Scientist: The target is an HMA domain-containing protein from Pseudomonadota: MQLHIENMTCSGCVRTVTRAIQSVDPGATVNADPEHHTVEVGTSAPRAEIEAALAAAGYPAARETA

The starting binder is an antibody Fv: VH: QVQLVQSGAEVKKPGSSVKVSCKASGGTFRFFRDSWVRQAPGQGLEYLGWIFPLADLAKYNEKFKGRVTITADKSTSTAYMELSSLRSEDTAVYYCAREEDSDDDDDDSGFYWGQGTMVTVSS VL: DVVMTQSPLSLPVTLGQPASISCRSSQSLSGNSPYTNLYWFQQRPGQSPRRLIYKVSNRASGVPDRFSGSGSGTDFTLKISRVEAEDVGVYYCMQFTKFPYTFGQGTKLEIK

Folding the sequences together gives this model.
């Protein structure tokens, strides 16, 4: 899944985002691009749980538009 | 090093509830997950569920049909597992386990087990 | 639920000889993820389990190098190159890929 995280702007931010995602799914893969504020997540966990963890960590993902 | 210390053994009657505590010491990370696993006498391991306290997320094995509740108290660094409507087949040692990410990029994440809590359900 | 099937369930081994334990999943553990979250645990008599191997083949901190893991898809193996007396116990595989997470039945390793 791909997420846009507007306030993920630095390597410290990337570490926090990665930890939050992996606390939901310890096997998740996280490929972050802080320059474009995007992260590619390989996970079997529901998107809603990933988004909840990111919000709780202070890095809310942009809401996906339909 | 994280140490997990669980509450003492309990003997319960069918139909009652049990709440097992698991107190962590030495852990300081925000990004940890507490799991609960049980082991019936002479049997293998069975996963009950997990809690991620930071996000207030919990997930339960549907096999227990809502009889399991997992909570955490961050102020005391203690997780709890409550199993209701106890049956004799719930007799087991109940373990808490914690998976914590390291701040160090070179290290494996920690994976720690409590000492176990024997819960005996008998008439 | 993903069923994890271990073989053998009882493994008597001569001290100093190799041991091998098989673990098979009822579904591919690859899923949509590029890697497999498959763990091996050791439970010595009267103790809590401890993690030996994470993500198929990575040894946990403090685990001797005589322990190794391998496999992919549905078939996984734990190997002990030279069994020592301290290796007595029950070994479990566990999948962390599809909730509810599930364990194999256990393999009891004994010195004969």
């Amino acid at each position: 899944m791909q997420l846009h995280i507007e306030n993920m702007t630095c390597s410290g931010c990337v570490r926090t985002v990665t930890r939050a995602i992996q606390s939901v799914d310890p096997g998740a893969t996280v490929n972050a691009d802080p320059e474009h504020h995007t992260v590619e997540v390989g996970t079997s966990a529901p998107r809603a749980e990933i988004e909840a963890a990111l919000a709780a960590a202070g890095y809310p993902a942009a809401r996906e538009t339909a | 090093q994280v140490q997990l210390v669980q509450s003492g053994a309990e003997v319960k009657k069918p139909g009652s509830s049990v709440k097992v505590s698991c107190k962590a010491s030495g852990g300081t990370f925000r990004f940890f997950r507490d799991s609960w696993v049980r082991q019936a006498p002479g049997q293998g391991l069975e996963y009950l569920g997990w809690i991620f306290p930071l996000a207030d997320l919990a997930k339960y094995n549907e096999k227990f049909k809502g009889r399991v509740t997992i909570t955490a108290d961050k102020s005391t660094s203690t997780a709890y597992m409550e199993l209701s409507s106890l049956r004799s087949e719930d007799t087991a040692v109940y373990y808490c386990a914690r998976e914590e990410d390291s701040d160090d990029d070179d290290d494996d994440s920690g994976f720690y087990w409590g000492q176990g809590t024997m819960v005996t359900v008998s008439s | 639920d993903v069923v994890m099937t271990q073989s053998p369930l009882s493994l008597p081994v001569t001290l100093g000889q190799p041991a091998s334990i098989s673990c098979r999943s009822s579904q591919s553990l690859s899923g949509n993820s590029p890697y497999t979250n498959l763990y091996w645990f050791q439970q010595r008599p009267g103790q809590s389990p401890r993690r030996l191997i994470y993500k198929v083949s990575n040894r946990a901190s403090g685990v001797p190098d005589r322990f190794s893991g391998s496999g992919s898809g549905t078939d996984f193996t734990l190997k002990i190159s030279r069994v020592e007396a301290e290796d007595v116990g029950v070994y479990y595989c566990m999948q962390f890929t599809k909730f509810p997470y599930t364990f194999g039945q256990g393999t009891k390793l004994e010195i004969k």

Where do they meet?

Colleague: Mainly on the target's helices, around Arg15 to Val24 and Glu49 to Ala57, and at loop residue Pro26. Binder residues carry HC or LC, for heavy or light chain; unprefixed residues are the target's. Numbering is sequential along each chain. Every structure and effect here comes from computation, not measurement.

Scientist: Take HC D101L, LC G31E and LC T97L. HC Asp101 grazes Arg19; the other two lack steady contacts. True or false: this variant costs binding.

Colleague: False; predicted binding improves, and it becomes the parent. HC Leu101 rests against Gln22 and Ser23, and LC Leu97 against Gly27. HC Asp104 gains a backbone hydrogen bond to Arg19, and LC Phe96 meets Pro26. The added nonpolar packing probably helps, though no substitution is isolated.

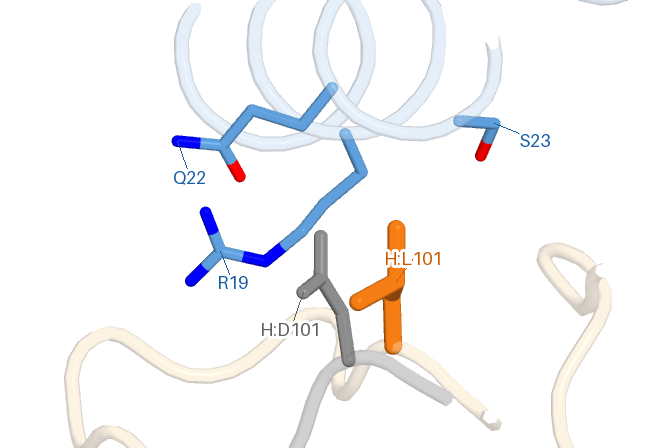
HC D101L, old side chain gray and new orange, with target Arg19, Gln22 and Ser23 in blue. Dashes in these pictures mark polar contacts in a single prediction; some don't hold up in repeat predictions, and the text doesn't count them.

Scientist: Do HC L54N, HC D105R and LC N32I tend to improve or spoil binding? HC Leu54 touches Ala56, HC Asp105 salt-bridges Arg15, and LC Asn32 brushes Thr29.

Colleague: They spoil predicted binding badly, leaving no reliable pose. One plausible cause is a positive charge now facing Arg15.

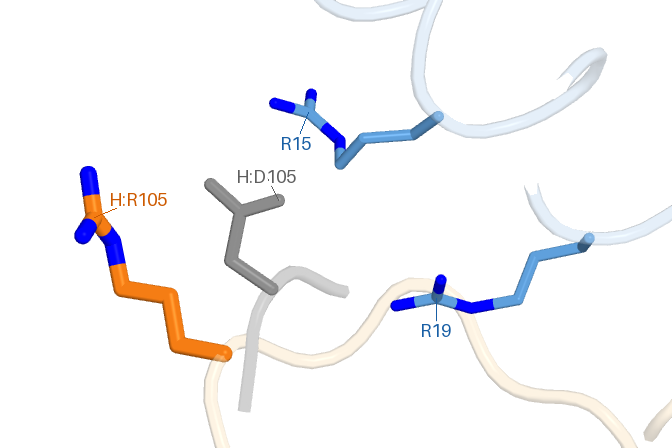
HC D105R overlaid on the parent's pose, with Arg15 and Arg19.

Scientist: HC Arg33 hydrogen-bonds Ser23's backbone and touches Pro26, HC Phe52 covers Ser23, Val24 and Ala53, and HC Leu54 meets Ala56. Briefly: HC R33H, HC F52L and HC L54I, and binding?

Colleague: Impaired, in the prediction. HC His33 only grazes its partners and HC Leu52 loses Ala53, while HC Ile54 keeps Ala56. Shorter side chains seem to cover this surface less well.

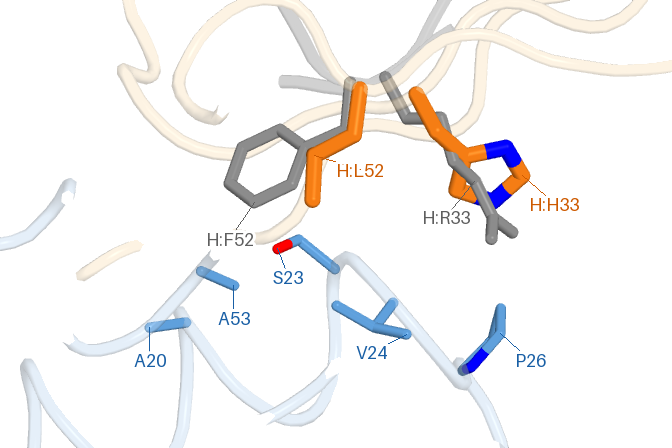
HC F52L and HC R33H with Ser23, Val24, Pro26 and Ala53.

Scientist: What's the effect of HC G110H, LC S30T and LC F96Y? Only LC Phe96 has a steady partner, Pro26.

Colleague: Positive, as modelled, so this is the new parent. LC Tyr96 keeps Pro26, and the other two still lack steady contacts. Elsewhere HC Leu54 reaches Ala57 and HC Asp106 gains a backbone hydrogen bond to Arg19, while HC Asp105 packs less against Arg15. The benefit may be indirect.

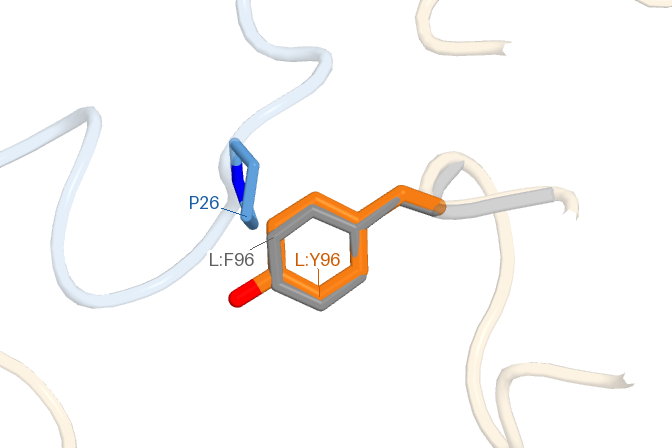
LC F96Y beside Pro26.

Scientist: HC Arg33 lies against Ser23 and Pro26, HC Asp108 has no steady partner, and LC Tyr35 skims Thr29. True or false: HC R33S, HC D108P and LC Y35F cost binding.

Colleague: True, much predicted binding is lost. LC Phe35 settles against Thr29, but HC Ser33 hardly reaches Ser23, and HC Asp104 and HC Asp106 lose their bonds to Arg19. Serine may be too short, and proline may reshape its loop.

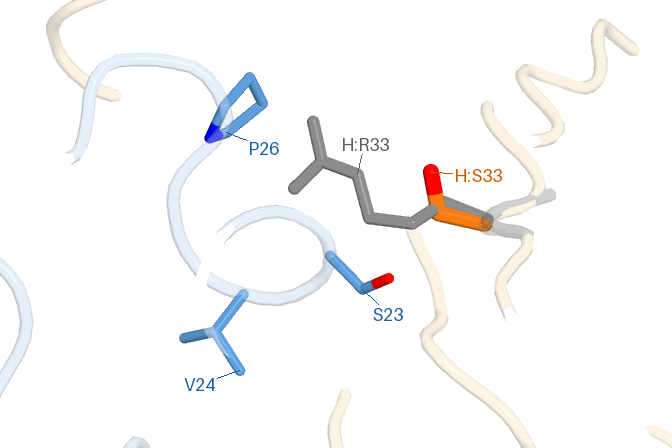
HC R33S with Ser23, Val24 and Pro26.

Scientist: Would HC R30K, HC R33L and HC D104S improve or spoil binding? HC Arg30 brushes Thr16, Ala56 and Ala57, HC Arg33 covers Ser23 and Pro26, and HC Asp104 makes a backbone hydrogen bond to Arg19.

Colleague: They are predicted to spoil it severely. HC Lys30, HC Leu33 and HC Ser104 merely graze Ala57, Ser23 and Arg19, respectively. Several weakened contacts probably add up.

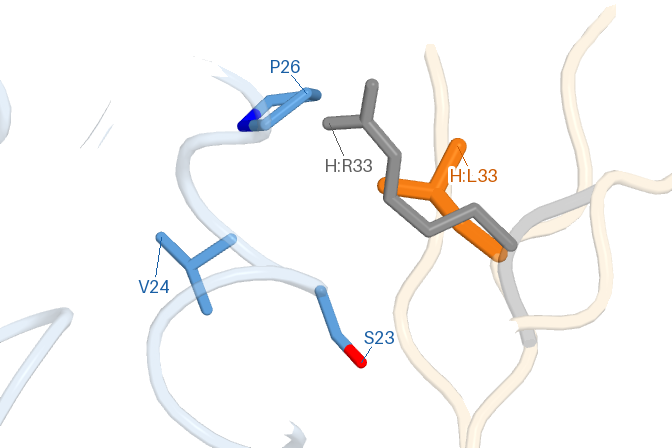
HC R33L with Ser23, Val24 and Pro26.

Scientist: HC Phe31 nestles among Thr16, Arg19, Ala20 and Ala57, HC Trp50 skims Ser23 and Val24, and HC Leu54 touches Ala56 and Ala57. Briefly: HC F31S, HC W50Y and HC L54I?

Colleague: They greatly impair predicted binding, and no dependable pose emerges. Serine presumably cannot replace a ring that bridges both helices, though the other substitutions may contribute.

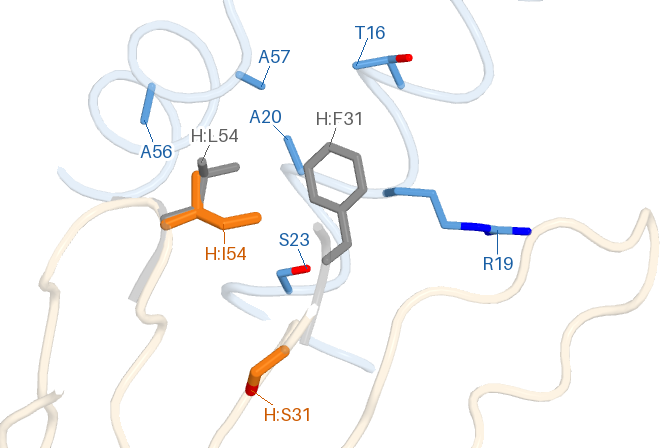
HC F31S and HC L54I overlaid on the parent's pose, with Thr16, Arg19, Ala20, Ala56 and Ala57.

Scientist: HC Leu54 meets Ala56 and Ala57, HC Leu101 lies along Arg19 and Gln22, and LC Asn37 hydrogen-bonds Pro26's backbone. HC L54V, HC L101H and LC N37Y?

Colleague: Negative, strongly so in the prediction. HC Val54 keeps only Ala56, HC His101 keeps only Arg19, and LC Tyr37 trades the hydrogen bond for packing against Pro26 and Gly27. That packing apparently cannot offset the losses.

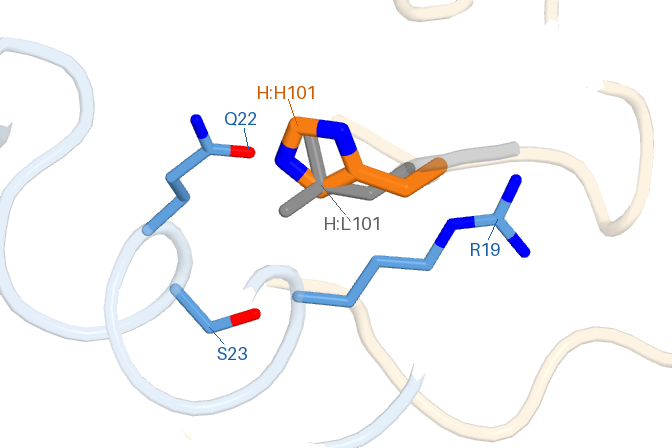
HC L101H with Arg19, Gln22 and Ser23.

Scientist: True or false: HC R30P, HC F31N and HC R33Y cost binding. HC Arg30 lightly touches both helices, HC Phe31 packs between them, and HC Arg33 covers Ser23 and Pro26.

Colleague: True; predicted binding falls sharply, and the binder's placement is uncertain. Polar asparagine probably suits the alanine patch poorly, and proline could distort the loop.

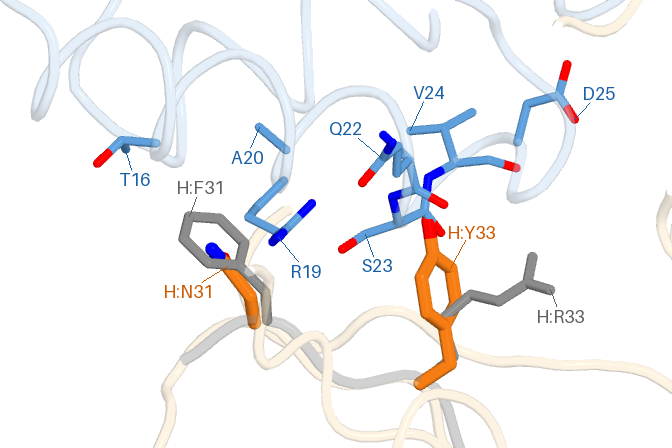
HC R33Y and HC F31N overlaid on the parent's pose, with Thr16, Arg19, Ala20, Ser23 and Val24.

Scientist: HC Leu57 rests on Glu49, HC Ser102 has a backbone hydrogen bond to Arg19, and LC Tyr96 touches Pro26. Do HC L57A, HC S102R and LC Y96D improve or spoil binding?

Colleague: They spoil modelled binding badly, with no trustworthy pose. Likely liabilities are the removal of two packing side chains and a positive charge near Arg19.

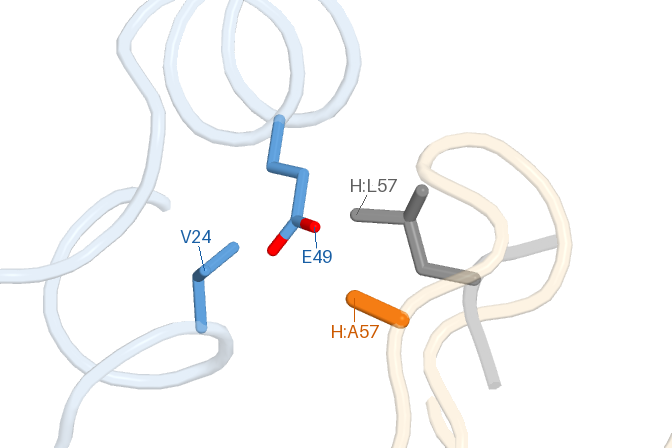
HC L57A with Val24 and Glu49.

Scientist: Briefly: HC F31M, HC R33N and HC D106N? HC Phe31 bridges the helices, HC Arg33 meets Ser23 and Pro26, and HC Asp106 has a backbone bond to Arg19.

Colleague: Predicted binding is much impaired. HC Met31 keeps Arg19 and Ala20 but loses Thr16 and Ala57. HC Asn33 hydrogen-bonds Ser23's backbone but misses Pro26, and HC Asn106 disengages. Hydrophobicity without the ring's shape may be insufficient at HC position 31.

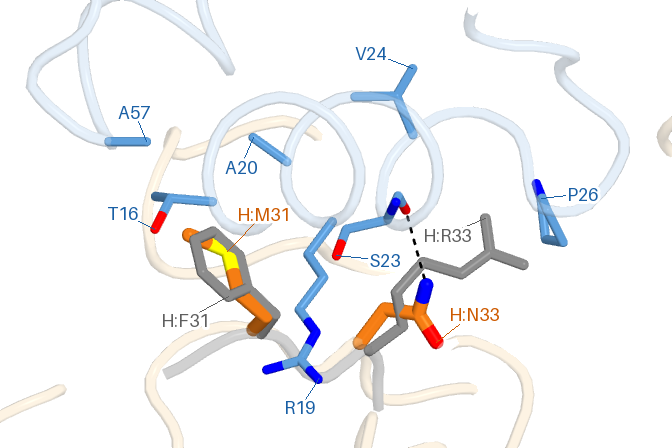
HC F31M and HC R33N with Thr16, Arg19, Ala20, Ser23, Pro26 and Ala57.

Scientist: HC R33L, HC L57D and HC L101N? HC Arg33 touches Ser23 and Pro26, HC Leu57 touches Glu49, and HC Leu101 touches Arg19 and Gln22.

Colleague: Negative, by a wide computed margin. The pose is unresolved, but aspartate could repel Glu49, and the other substitutions may sacrifice packing.

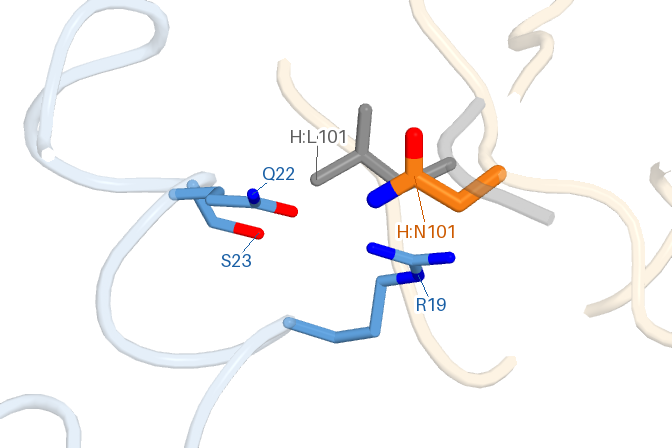
HC L101N overlaid on the parent's pose, with Arg19, Gln22 and Ser23.

Scientist: True or false: HC R33N, HC L101D and LC T30S cost binding. HC Arg33 and HC Leu101 have those same partners; LC Thr30 has no steady one.

Colleague: True, the predicted loss is large. HC Asn33 again bonds to Ser23 without reaching Pro26. HC Asp101 salt-bridges Arg19, but HC Asp104 and HC Asp106 lose their backbone bonds to it. The new charge pair seems too little compensation.

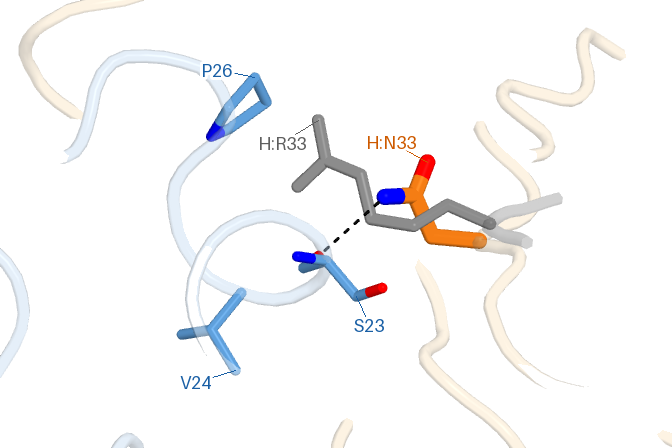
HC R33N with Ser23, Val24 and Pro26.

Scientist: Do HC R33S, HC S102T and LC Y96F tend to improve or spoil binding? HC Arg33 covers Ser23 and Pro26, HC Ser102 bonds to Arg19, and LC Tyr96 meets Pro26.

Colleague: They are expected to spoil it severely, and give no convincing pose. Since an earlier parent accommodates LC Phe96, suspicion falls more on the HC substitutions, especially the lost arginine.

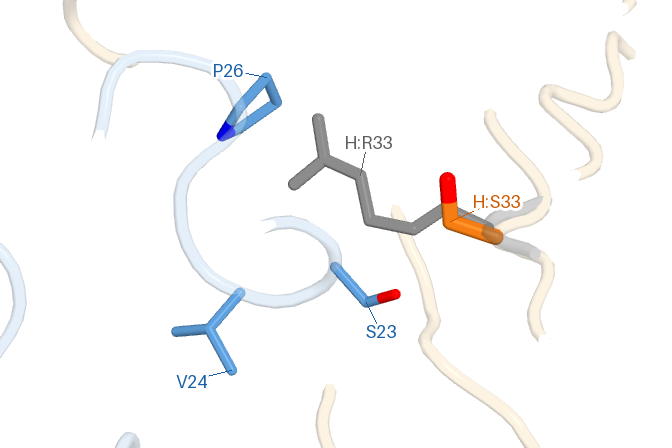
HC R33S overlaid on the parent's pose, with Ser23, Val24 and Pro26.

Scientist: HC Trp50 brushes Ser23 and Val24, HC Ala55 sits against Ala53, and HC Asp105 salt-bridges Arg15. Briefly: HC W50V, HC A55M and HC D105Y?

Colleague: They heavily impair predicted binding. HC Met55 adds Val24 and Ala52, but HC Val50 and HC Tyr105 hold no steady contacts, and HC Phe31 exchanges Thr16 and Ala57 for Ser23. The lost salt bridge and shifted packing may both matter.

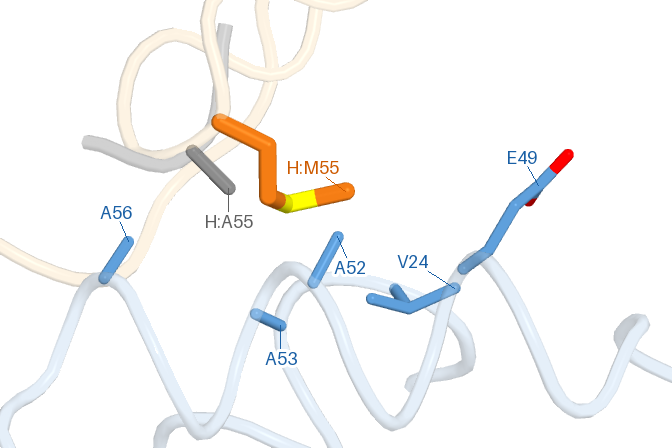
HC A55M with Val24, Ala52 and Ala53.

Scientist: What's the effect of HC F29Y, HC S109L and LC K98S? None of the old residues steadily touches the target.

Colleague: Positive, by prediction, and this becomes the parent. The new residues make no steady contact either. HC Leu54 loses Ala57, HC Lys59 its salt bridge with Glu49, and HC Asp106 its bond to Arg19. The contacts don't explain this gain.

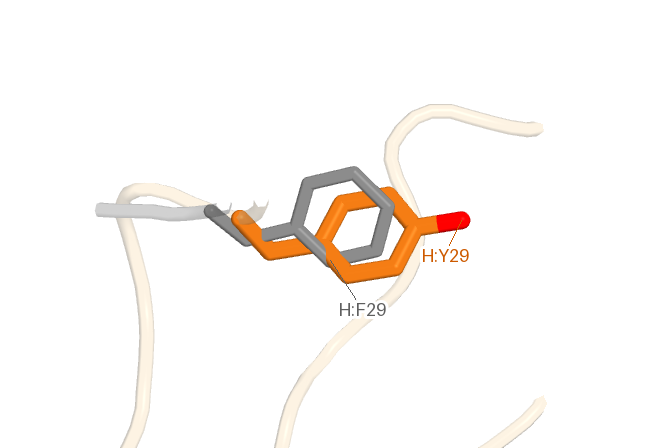
HC F29Y, with no target residue near enough to draw.

Scientist: HC Phe31 spans the helices, HC Arg33 now hydrogen-bonds the backbones of Ser23 and Val24 while touching Pro26, and LC Pro34 meets Thr29. True or false: HC F31W, HC R33D and LC P34L cost binding.

Colleague: True; predicted binding drops steeply, without a reliable pose. Aspartate cannot donate arginine's hydrogen bonds, and tryptophan may be too bulky.

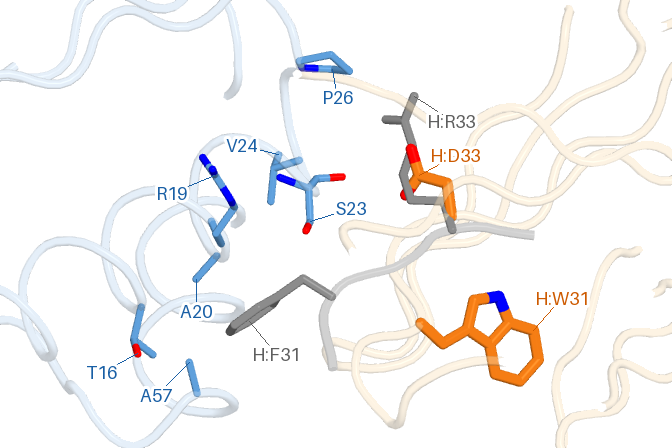
HC F31W and HC R33D overlaid on the parent's pose, with Ala20, Ser23, Val24, Pro26 and Ala57.

Scientist: Would HC L54P, HC D105F and LC N37W improve or spoil binding? HC Leu54 touches Ala56, HC Asp105 pairs with Arg15, and LC Asn37 skims Pro26 and Gly27.

Colleague: They tend to spoil it, as modelled. LC Trp37 packs against Pro26 and Gly27, and HC Lys59 regains Glu49, but HC Pro54 and HC Phe105 only graze their partners. HC Phe52 loses Val24 and HC Ala55 loses Ala53. Looser helix packing and the missing Arg15 bridge probably outweigh the gains.

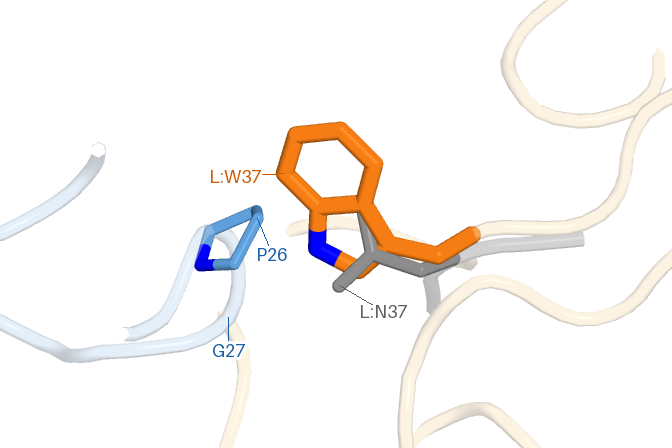
LC N37W with Pro26 and Gly27.

Scientist: Which design is best overall?

Colleague: The one carrying HC F29Y, D101L, S109L and G110H with LC S30T, G31E, F96Y, T97L and K98S. Its interface is confidently modelled, and its predicted binding is far better than the start's: VH: QVQLVQSGAEVKKPGSSVKVSCKASGGTYRFFRDSWVRQAPGQGLEYLGWIFPLADLAKYNEKFKGRVTITADKSTSTAYMELSSLRSEDTAVYYCAREELSDDDDDDLHFYWGQGTMVTVSS VL: DVVMTQSPLSLPVTLGQPASISCRSSQSLTENSPYTNLYWFQQRPGQSPRRLIYKVSNRASGVPDRFSGSGSGTDFTLKISRVEAEDVGVYYCMQYLSFPYTFGQGTKLEIK

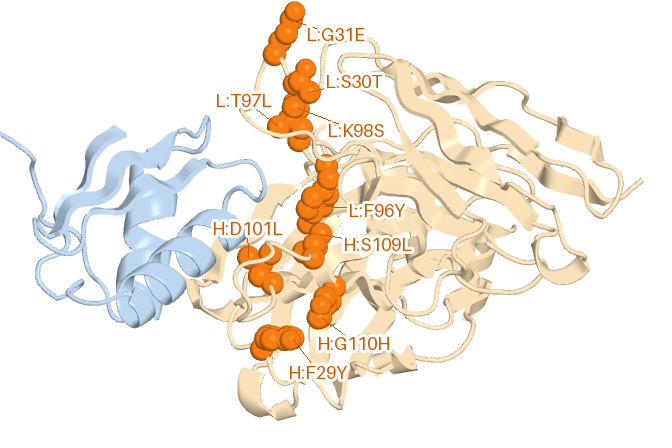
The final complex, target pale blue and binder pale orange, with side chains that differ from the start as orange spheres.

Scientist: What does this target want from a binder?

Colleague: The predictions favor aromatic rings on the helices' small residues: HC Phe31 at Ala20 and Ala57, HC Phe52 at Val24 and Ala53, and HC Trp50 at Val24. Nonpolar HC Leu54, HC Ala55, HC Leu57 and HC Leu101 extend that packing. They also favor a long hydrogen-bond donor, HC Arg33, at the Ser23 and Val24 backbones, and a ring, LC Tyr96, against Pro26. The acidic loop from HC Ser102 to HC Asp107 meets Arg15 and Arg19 with backbone hydrogen bonds and salt bridges.

They disfavor variants that replace HC Phe31, HC Arg33, HC Leu54 or HC Asp105, make HC Leu101 polar, or bring like charges together. Because the substitutions come in groups, each single-position preference remains an inference.